Substitutions in a nanobody against a Microterricola ASCH domain-containing protein

The starting design is a 113-residue nanobody (VHH) that sits against a helix and nearby loops of its target, an ASCH domain-containing protein from Microterricola. All complexes here are computer models, and the binding outcomes drawn from them are predicted rather than measured.

Target sequence: MSFPTVDGLRTMELGHPGSSRTFLNDCVLNGTKRATAGLLSEYVDEGEPWEHVGERMVLVDDDTQPLGTIEITRVEETTFAEVTWEFAAAEGEGYADLAEWRSTHVEFWARSGDTVTDDTPVLCIYFDLISRGGVLHPAG

Starting design: QVQLQESGGGLVQPGGSLRLSCAASGTIVSEVLMGWYRQAPGKERELVASINFKGRTVYAESVEGRFTISRDNVKNTLYLQMNSLKPEDTAMYYCRDWEHDSWGQGTQVTVSS

Co-folded model of the target and the binder:
Amino acid sequence: MSFPTVDGLRTMELGHPGSSRTFLNDCVLNGTKRATAGLLSEYVDEGEPWEHVGERMVLVDDDTQPLGTIEITRVEETTFAEVTWEFAAAEGEGYADLAEWRSTHVEFWARSGDTVTDDTPVLCIYFDLISRGGVLHPAG
Amino acid sequence: QVQLQESGGGLVQPGGSLRLSCAASGTIVSEVLMGWYRQAPGKERELVASINFKGRTVYAESVEGRFTISRDNVKNTLYLQMNSLKPEDTAMYYCRDWEHDSWGQGTQVTVSS
């Protein structure tokens, strides 16, 4: 969750920097990854509003170079325990089941110093890739 | 030093099959995220298939059901079985090791009438 902008649009920085981010970005660019999760505590700590339906964001690499433009299609607040299989499958990362999704995300957030429990609030964000490469601003 | 060497490309008729191989050294294919990319002339390189250390696979929508990624841990080799080939599958195919940010030299696949 980084908040630099590119041409006035918020950026989406997936995963941790390095090879993990590169892989996740390529999954978005090949059409399989259409969702991502964030901790609500991160939005509060950063003072940032949630993503909203119709918002365009710029997918970026580690050097903040634009890779494509996504458009938010659905935003859902839930708890870690109530994340659905529909969402986990939409992440497009090959999870076999919710248990794998949960264990992966416990480890992912722990690397950032965040301990998650069943009641931890999570924001589930769905999106579509609308262009590759440069920035494509919304019509209005 | 990671070295990745692709082979198995060639000319094939539509509907045909090929199996690509990526022989690896300096990395262990069963312990890292590995995958196949392709690049057609004038297009950007795209992720075709990947397999992680737990054996989980991801496929681009354009190849799902036709291509299968696999590995042979004894030979330390990554494979891409390509079935029901179409002219739009024509590209240079590359093997990648994400952990070491390493690429092979590529092997050409040409599907033509």

Numbering is sequential along each chain, not by an antibody scheme. Binder L33 (CDR1), L47 (framework), S50 (CDR2) and W98 (CDR3) gather around target F23. One helical turn away, target D26 takes a hydrogen bond from binder Y37 and a salt bridge from binder R96. Further out, binder R56 pairs with target E100, and binder E61 with target R34. Each mutant is made from, and compared with, the best design so far.

Mutant 1. With Y59→I/W98→Y, predicted binding is much stronger. In CDR3, W98 lies against target S19 and F23, while the smaller tyrosine keeps only the F23 packing. In CDR2, Y59 grazes target T32, and isoleucine grazes both N30 and T32. Binder K54 gains a salt bridge to target E100 and binder E61 a backbone hydrogen bond to target N30, though the R96 bridge to target D26 drops out. Smaller side chains may let the binder settle differently, but neither substitution can be credited alone. Both carry forward.

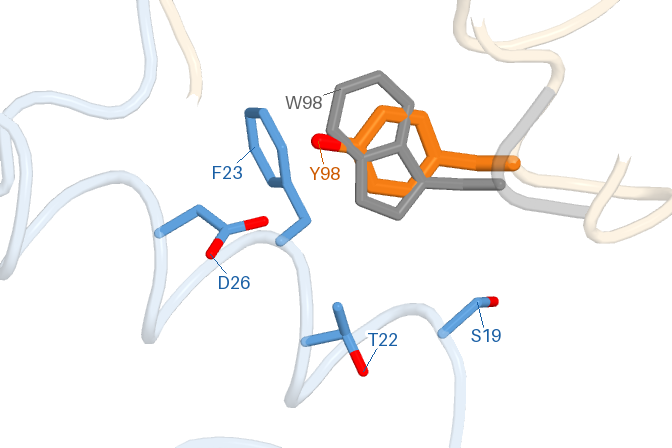
W98→Y beside target S19, T22, F23 and D26, with the old side chain gray, the new one orange and target residues blue. In every panel, a dashed line is a polar contact in that particular model; the description keeps to bonds found in a majority of the models.

Mutant 2. F53→H/T57→I strengthens predicted binding. The contacts of these CDR2 residues do not explain why: before and after, position 53 has no lasting contact and position 57 only brushes target G94. Elsewhere, binder R56 gains a hydrogen bond to the target E93 backbone and packing against Y95, and the binder R45 backbone bonds to target R132. The new K54 and E61 contacts disappear, as does R56 packing against target A96. The benefit may be indirect. Both substitutions are kept.

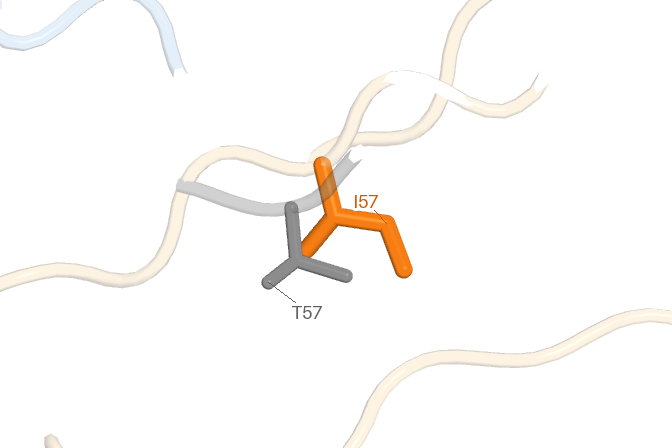
T57→I, with no target residue near enough to be drawn.

Mutant 3. Predicted binding is much weaker for S50→D/V58→A. In the best design so far, both CDR2 residues touch target F23, and V58 also meets target T32 and E93. The mutant cannot be placed reliably, so its contacts are unknown. Burying a charge beside a phenyl ring is probably costly, and alanine offers less nonpolar surface than valine. Neither is kept.

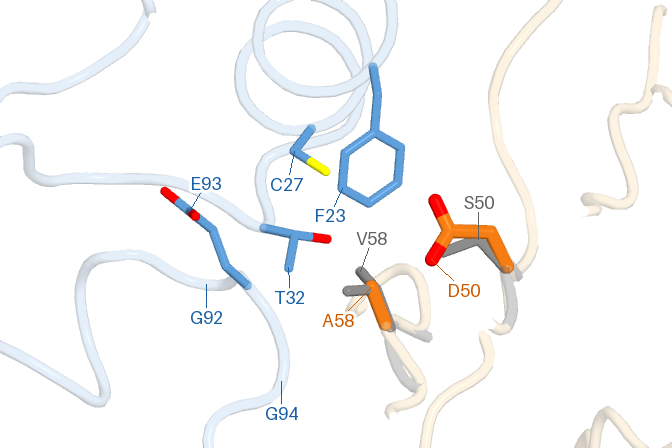
S50→D/V58→A laid onto the earlier design's pose, with target F23, C27, T32 and G92 to G94.

Mutant 4. S50→I/Y98→R also makes predicted binding much weaker and is dropped. Two binder residues that rest against target F23 change at once, and no dependable binding orientation emerges. Branched isoleucine may crowd the space that serine fits, while arginine brings a charge to a nonpolar contact.

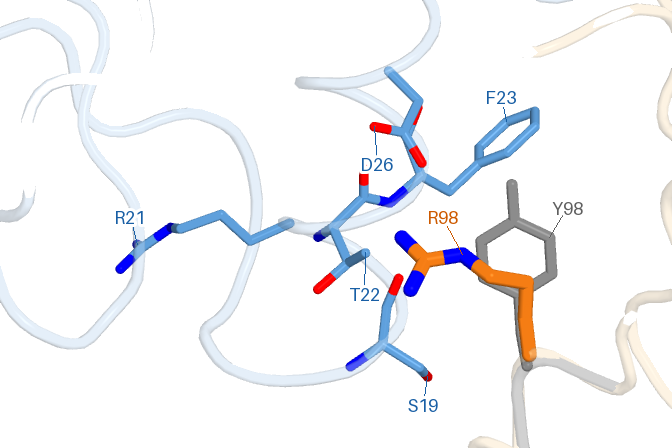
Y98→R laid onto the earlier design's pose, near target S19, T22, F23 and D26.

Mutant 5. For S50→M/E99→L, predicted binding is much weaker. Beforehand, binder S50 touches target F23 and E99 in CDR3 skims target S19; afterward, the binder's placement is uncertain. A third larger residue at position 50 fares badly, which suggests limited room, although each comes with another substitution. The pair is discarded.

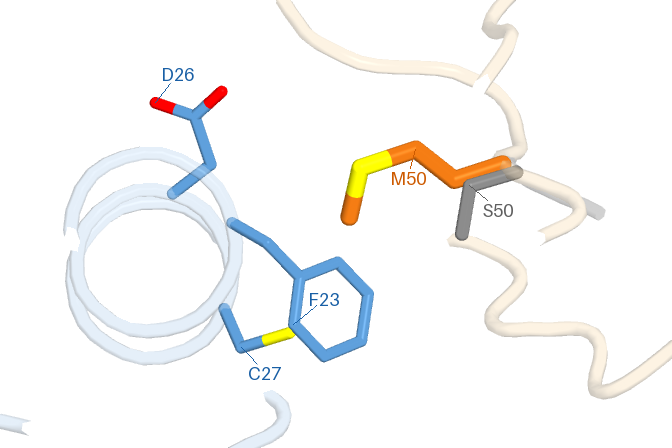
S50→M with target F23, D26 and C27.

Mutant 6. R56→S/E99→L greatly weakens predicted binding and is not kept. In CDR2, R56 bridges to target E100, hydrogen-bonds to T104 and the E93 backbone, and lies along G94 and Y95. Serine lacks the reach and charge to do all this, and the model finds no convincing arrangement. Loss of that network is a plausible cause, but E99→L, near target S19, is shared with mutant 5 and may contribute.

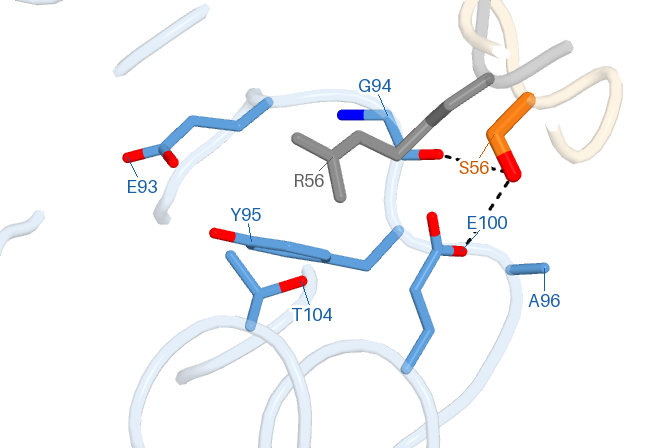
R56→S with target E93 to A96, E100 and T104.

Mutant 7. V58→W/R96→K/Y98→W gives much weaker predicted binding. In the best design so far, binder V58 and Y98 both touch target F23, and R96 in CDR3 again bridges to target D26. The mutant has no reliable geometry to inspect. Tryptophan may be too large for the valine site, and lysine keeps the charge of arginine without its broad hydrogen-bonding group. None carries forward.

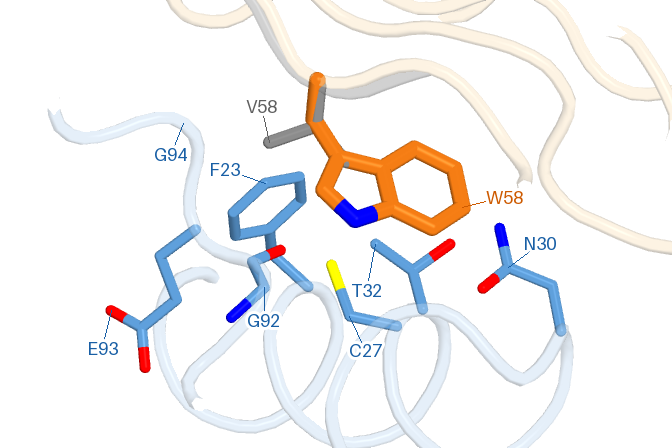
V58→W laid onto the earlier design's pose, among target F23, C27, N30, T32 and E93.

Mutant 8. Predicted binding weakens sharply with I57→V/Y98→A. Binder position 57 brushes target G94 either way. Alanine at 98, however, gives up the packing against target F23 and only grazes S19. That lost packing is the likelier cause, and both substitutions are dropped.

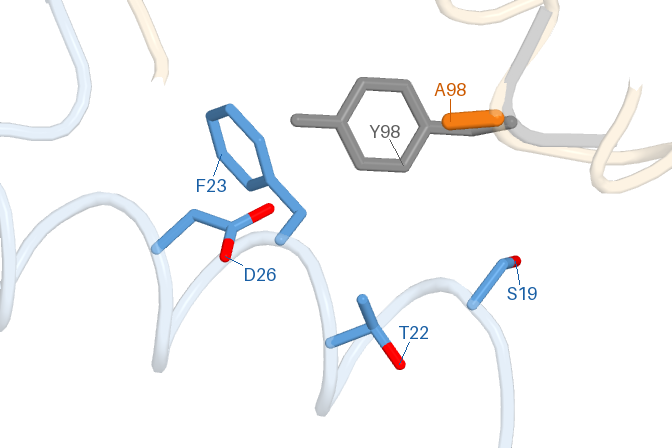
Y98→A with target S19, T22, F23 and D26.

Mutant 9. L33→S/V58→R/I59→H leaves predicted binding much weaker and is set aside. Binder L33 and V58 give target F23 nonpolar neighbours, while I59 lightly touches target T32. The new contacts cannot be read with confidence, but a small polar residue and a long charged one probably make a poor setting for the ring.

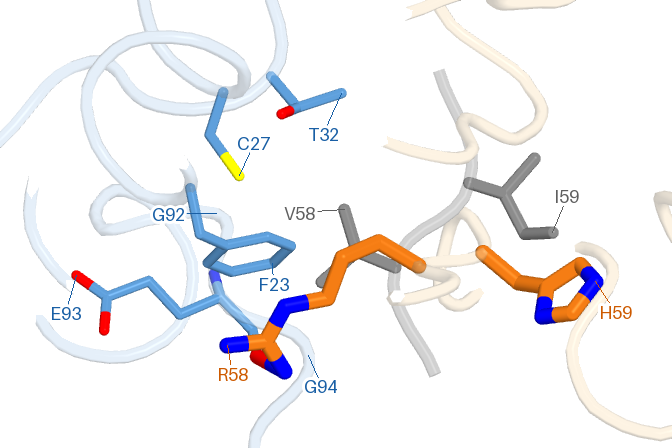
V58→R/I59→H with target F23, C27, T32 and G92 to G94.

Mutant 10. With L33→E/R96→N/E99→P, predicted binding is much weaker. The original residues meet target F23, D26 and, faintly, S19, respectively; the mutant finds no trustworthy placement. Asparagine cannot form a salt bridge, glutamate puts a charge beside F23, and proline may distort CDR3. Any of these could matter, and none is kept.

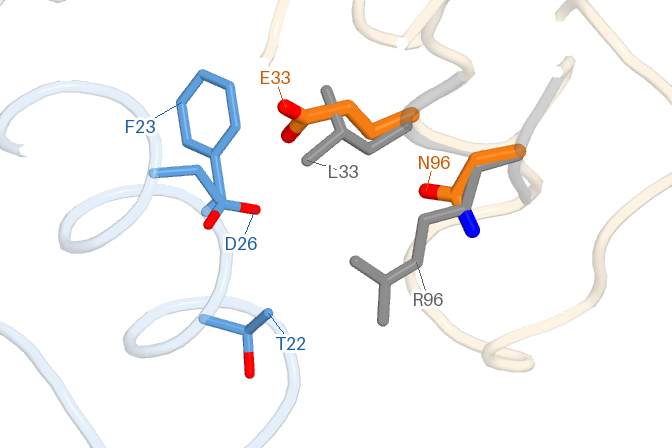
L33→E/R96→N laid onto the earlier design's pose, with target T22, F23 and D26.

Mutant 11. For Y98→L/E99→D/H100→N, predicted binding is stronger. Leucine preserves the packing against target F23, so that contact needs no aromatic partner. Where E99 only skims target S19, the shorter aspartate forms a hydrogen bond. Binder position 100 makes no persistent contact in either form. The new bond may explain the gain, though its effect is not isolated. All three CDR3 substitutions carry forward.

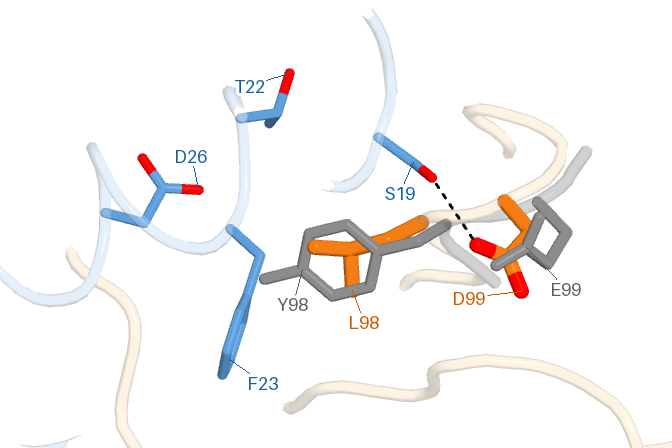
Y98→L/E99→D with target S19, T22, F23 and D26.

Mutant 12. I59→Y/L98→F weakens predicted binding. Binder position 59 still grazes target T32, and phenylalanine at 98 touches target T22 as well as F23. The contacts do not account for the decline, but they show that touching more of the target need not help. Binder I59 and L98 stay.

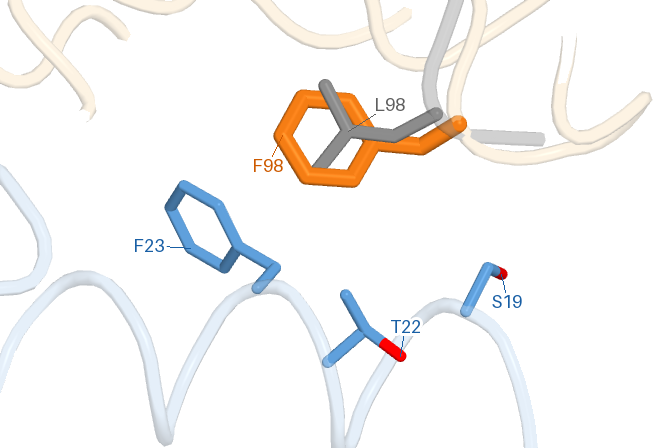
L98→F with target S19, T22 and F23.

Mutant 13. Much weaker predicted binding follows I57→F/D99→G. Phenylalanine at 57 brushes target G94 just as isoleucine does, while glycine at 99 loses the hydrogen bond to target S19. That loss, perhaps with a more flexible CDR3, is a reasonable explanation, though bulk at 57 may also cost something. Neither is retained.

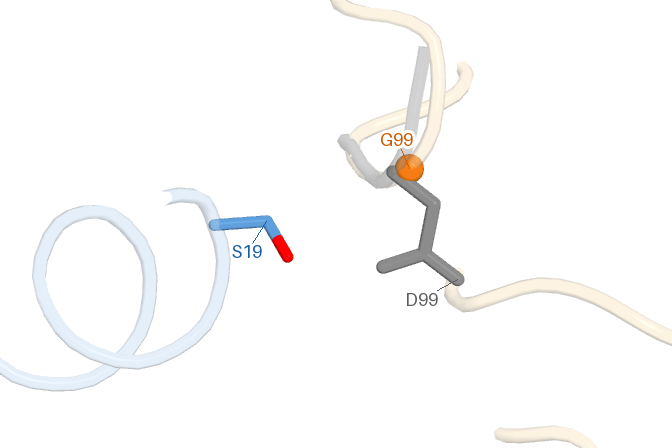
D99→G with target S19.

Mutant 14. Predicted binding is weaker with R56→G/R96→P. The R56 network shrinks to a faint touch on target G94, and proline loses the salt bridge to target D26. Binder E44 and R45 lose contacts with target R132, and binder V58 leaves F23. In return, binder N52 hydrogen-bonds to target E100 and the G94 backbone, and binder S50 picks up F23 packing that the best design so far lacks. These gains may soften the loss, but the mutant is dropped.

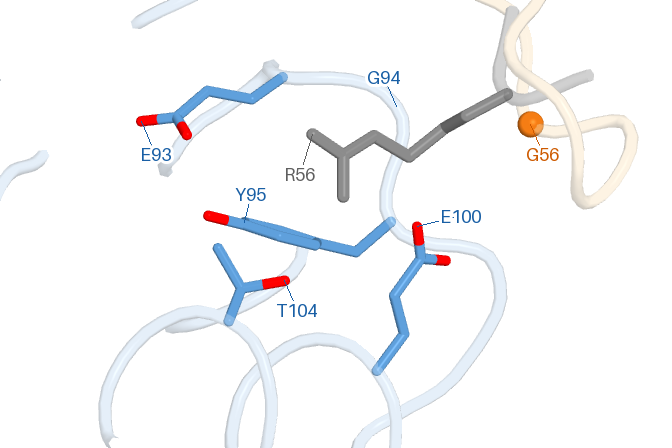
R56→G with target E93, G94, Y95, E100 and T104.

Mutant 15. V58→I/I59→Y/L98→Y makes predicted binding much weaker. Isoleucine at 58 keeps the contacts with target F23 and E93, and position 59 still grazes T32. Tyrosine at 98 even adds packing against target T22 and a hydrogen bond to D26. The contacts leave the outcome unexplained, although three larger side chains together may fit less easily. None is kept.

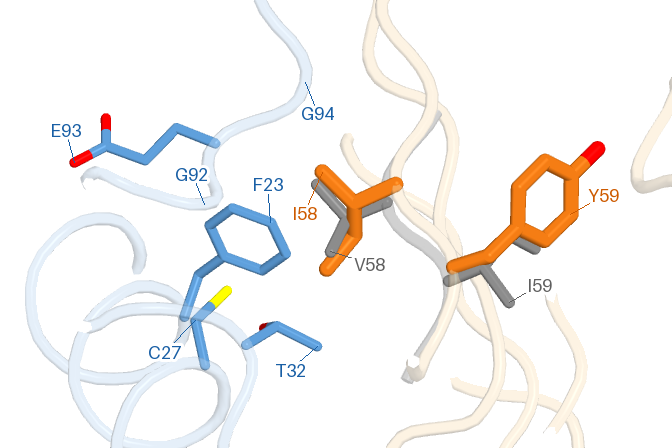
V58→I/I59→Y with target F23, C27, T32 and G92 to G94.

The best design overall is mutant 11. It differs from the start by F53→H/T57→I/Y59→I/W98→L/E99→D/H100→N, and its predicted binding is much stronger, with a confidently modelled interface.

Final design: QVQLQESGGGLVQPGGSLRLSCAASGTIVSEVLMGWYRQAPGKERELVASINHKGRIVIAESVEGRFTISRDNVKNTLYLQMNSLKPEDTAMYYCRDLDNDSWGQGTQVTVSS

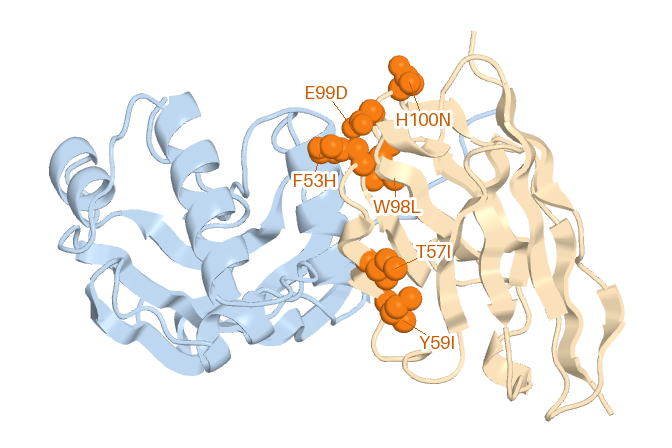
The whole final complex, with the target pale blue, the binder pale orange and side chains that differ from the start as orange spheres.

The predictions favor a nonpolar surround for target F23, supplied by binder L33, L47, V58 and L98. Around it they favor matched polar partners: binder Y37 and R96 for target D26, a long, positive R56 for target E100 and the E93 to Y95 loop, and a short hydrogen-bond acceptor, D99, for target S19. Framework E44 and E61 add salt bridges to target R132 and R34. Isoleucines at binder 57 and 59 accompany stronger predicted binding despite making little contact.

Every mutant combines substitutions, so preferences at single positions remain inferences. Within that limit, the predictions disfavor new charges beside target F23, larger side chains at binder 50 or 58, tyrosine at 59, alanine at 98, and removal of binder R56, R96 or D99.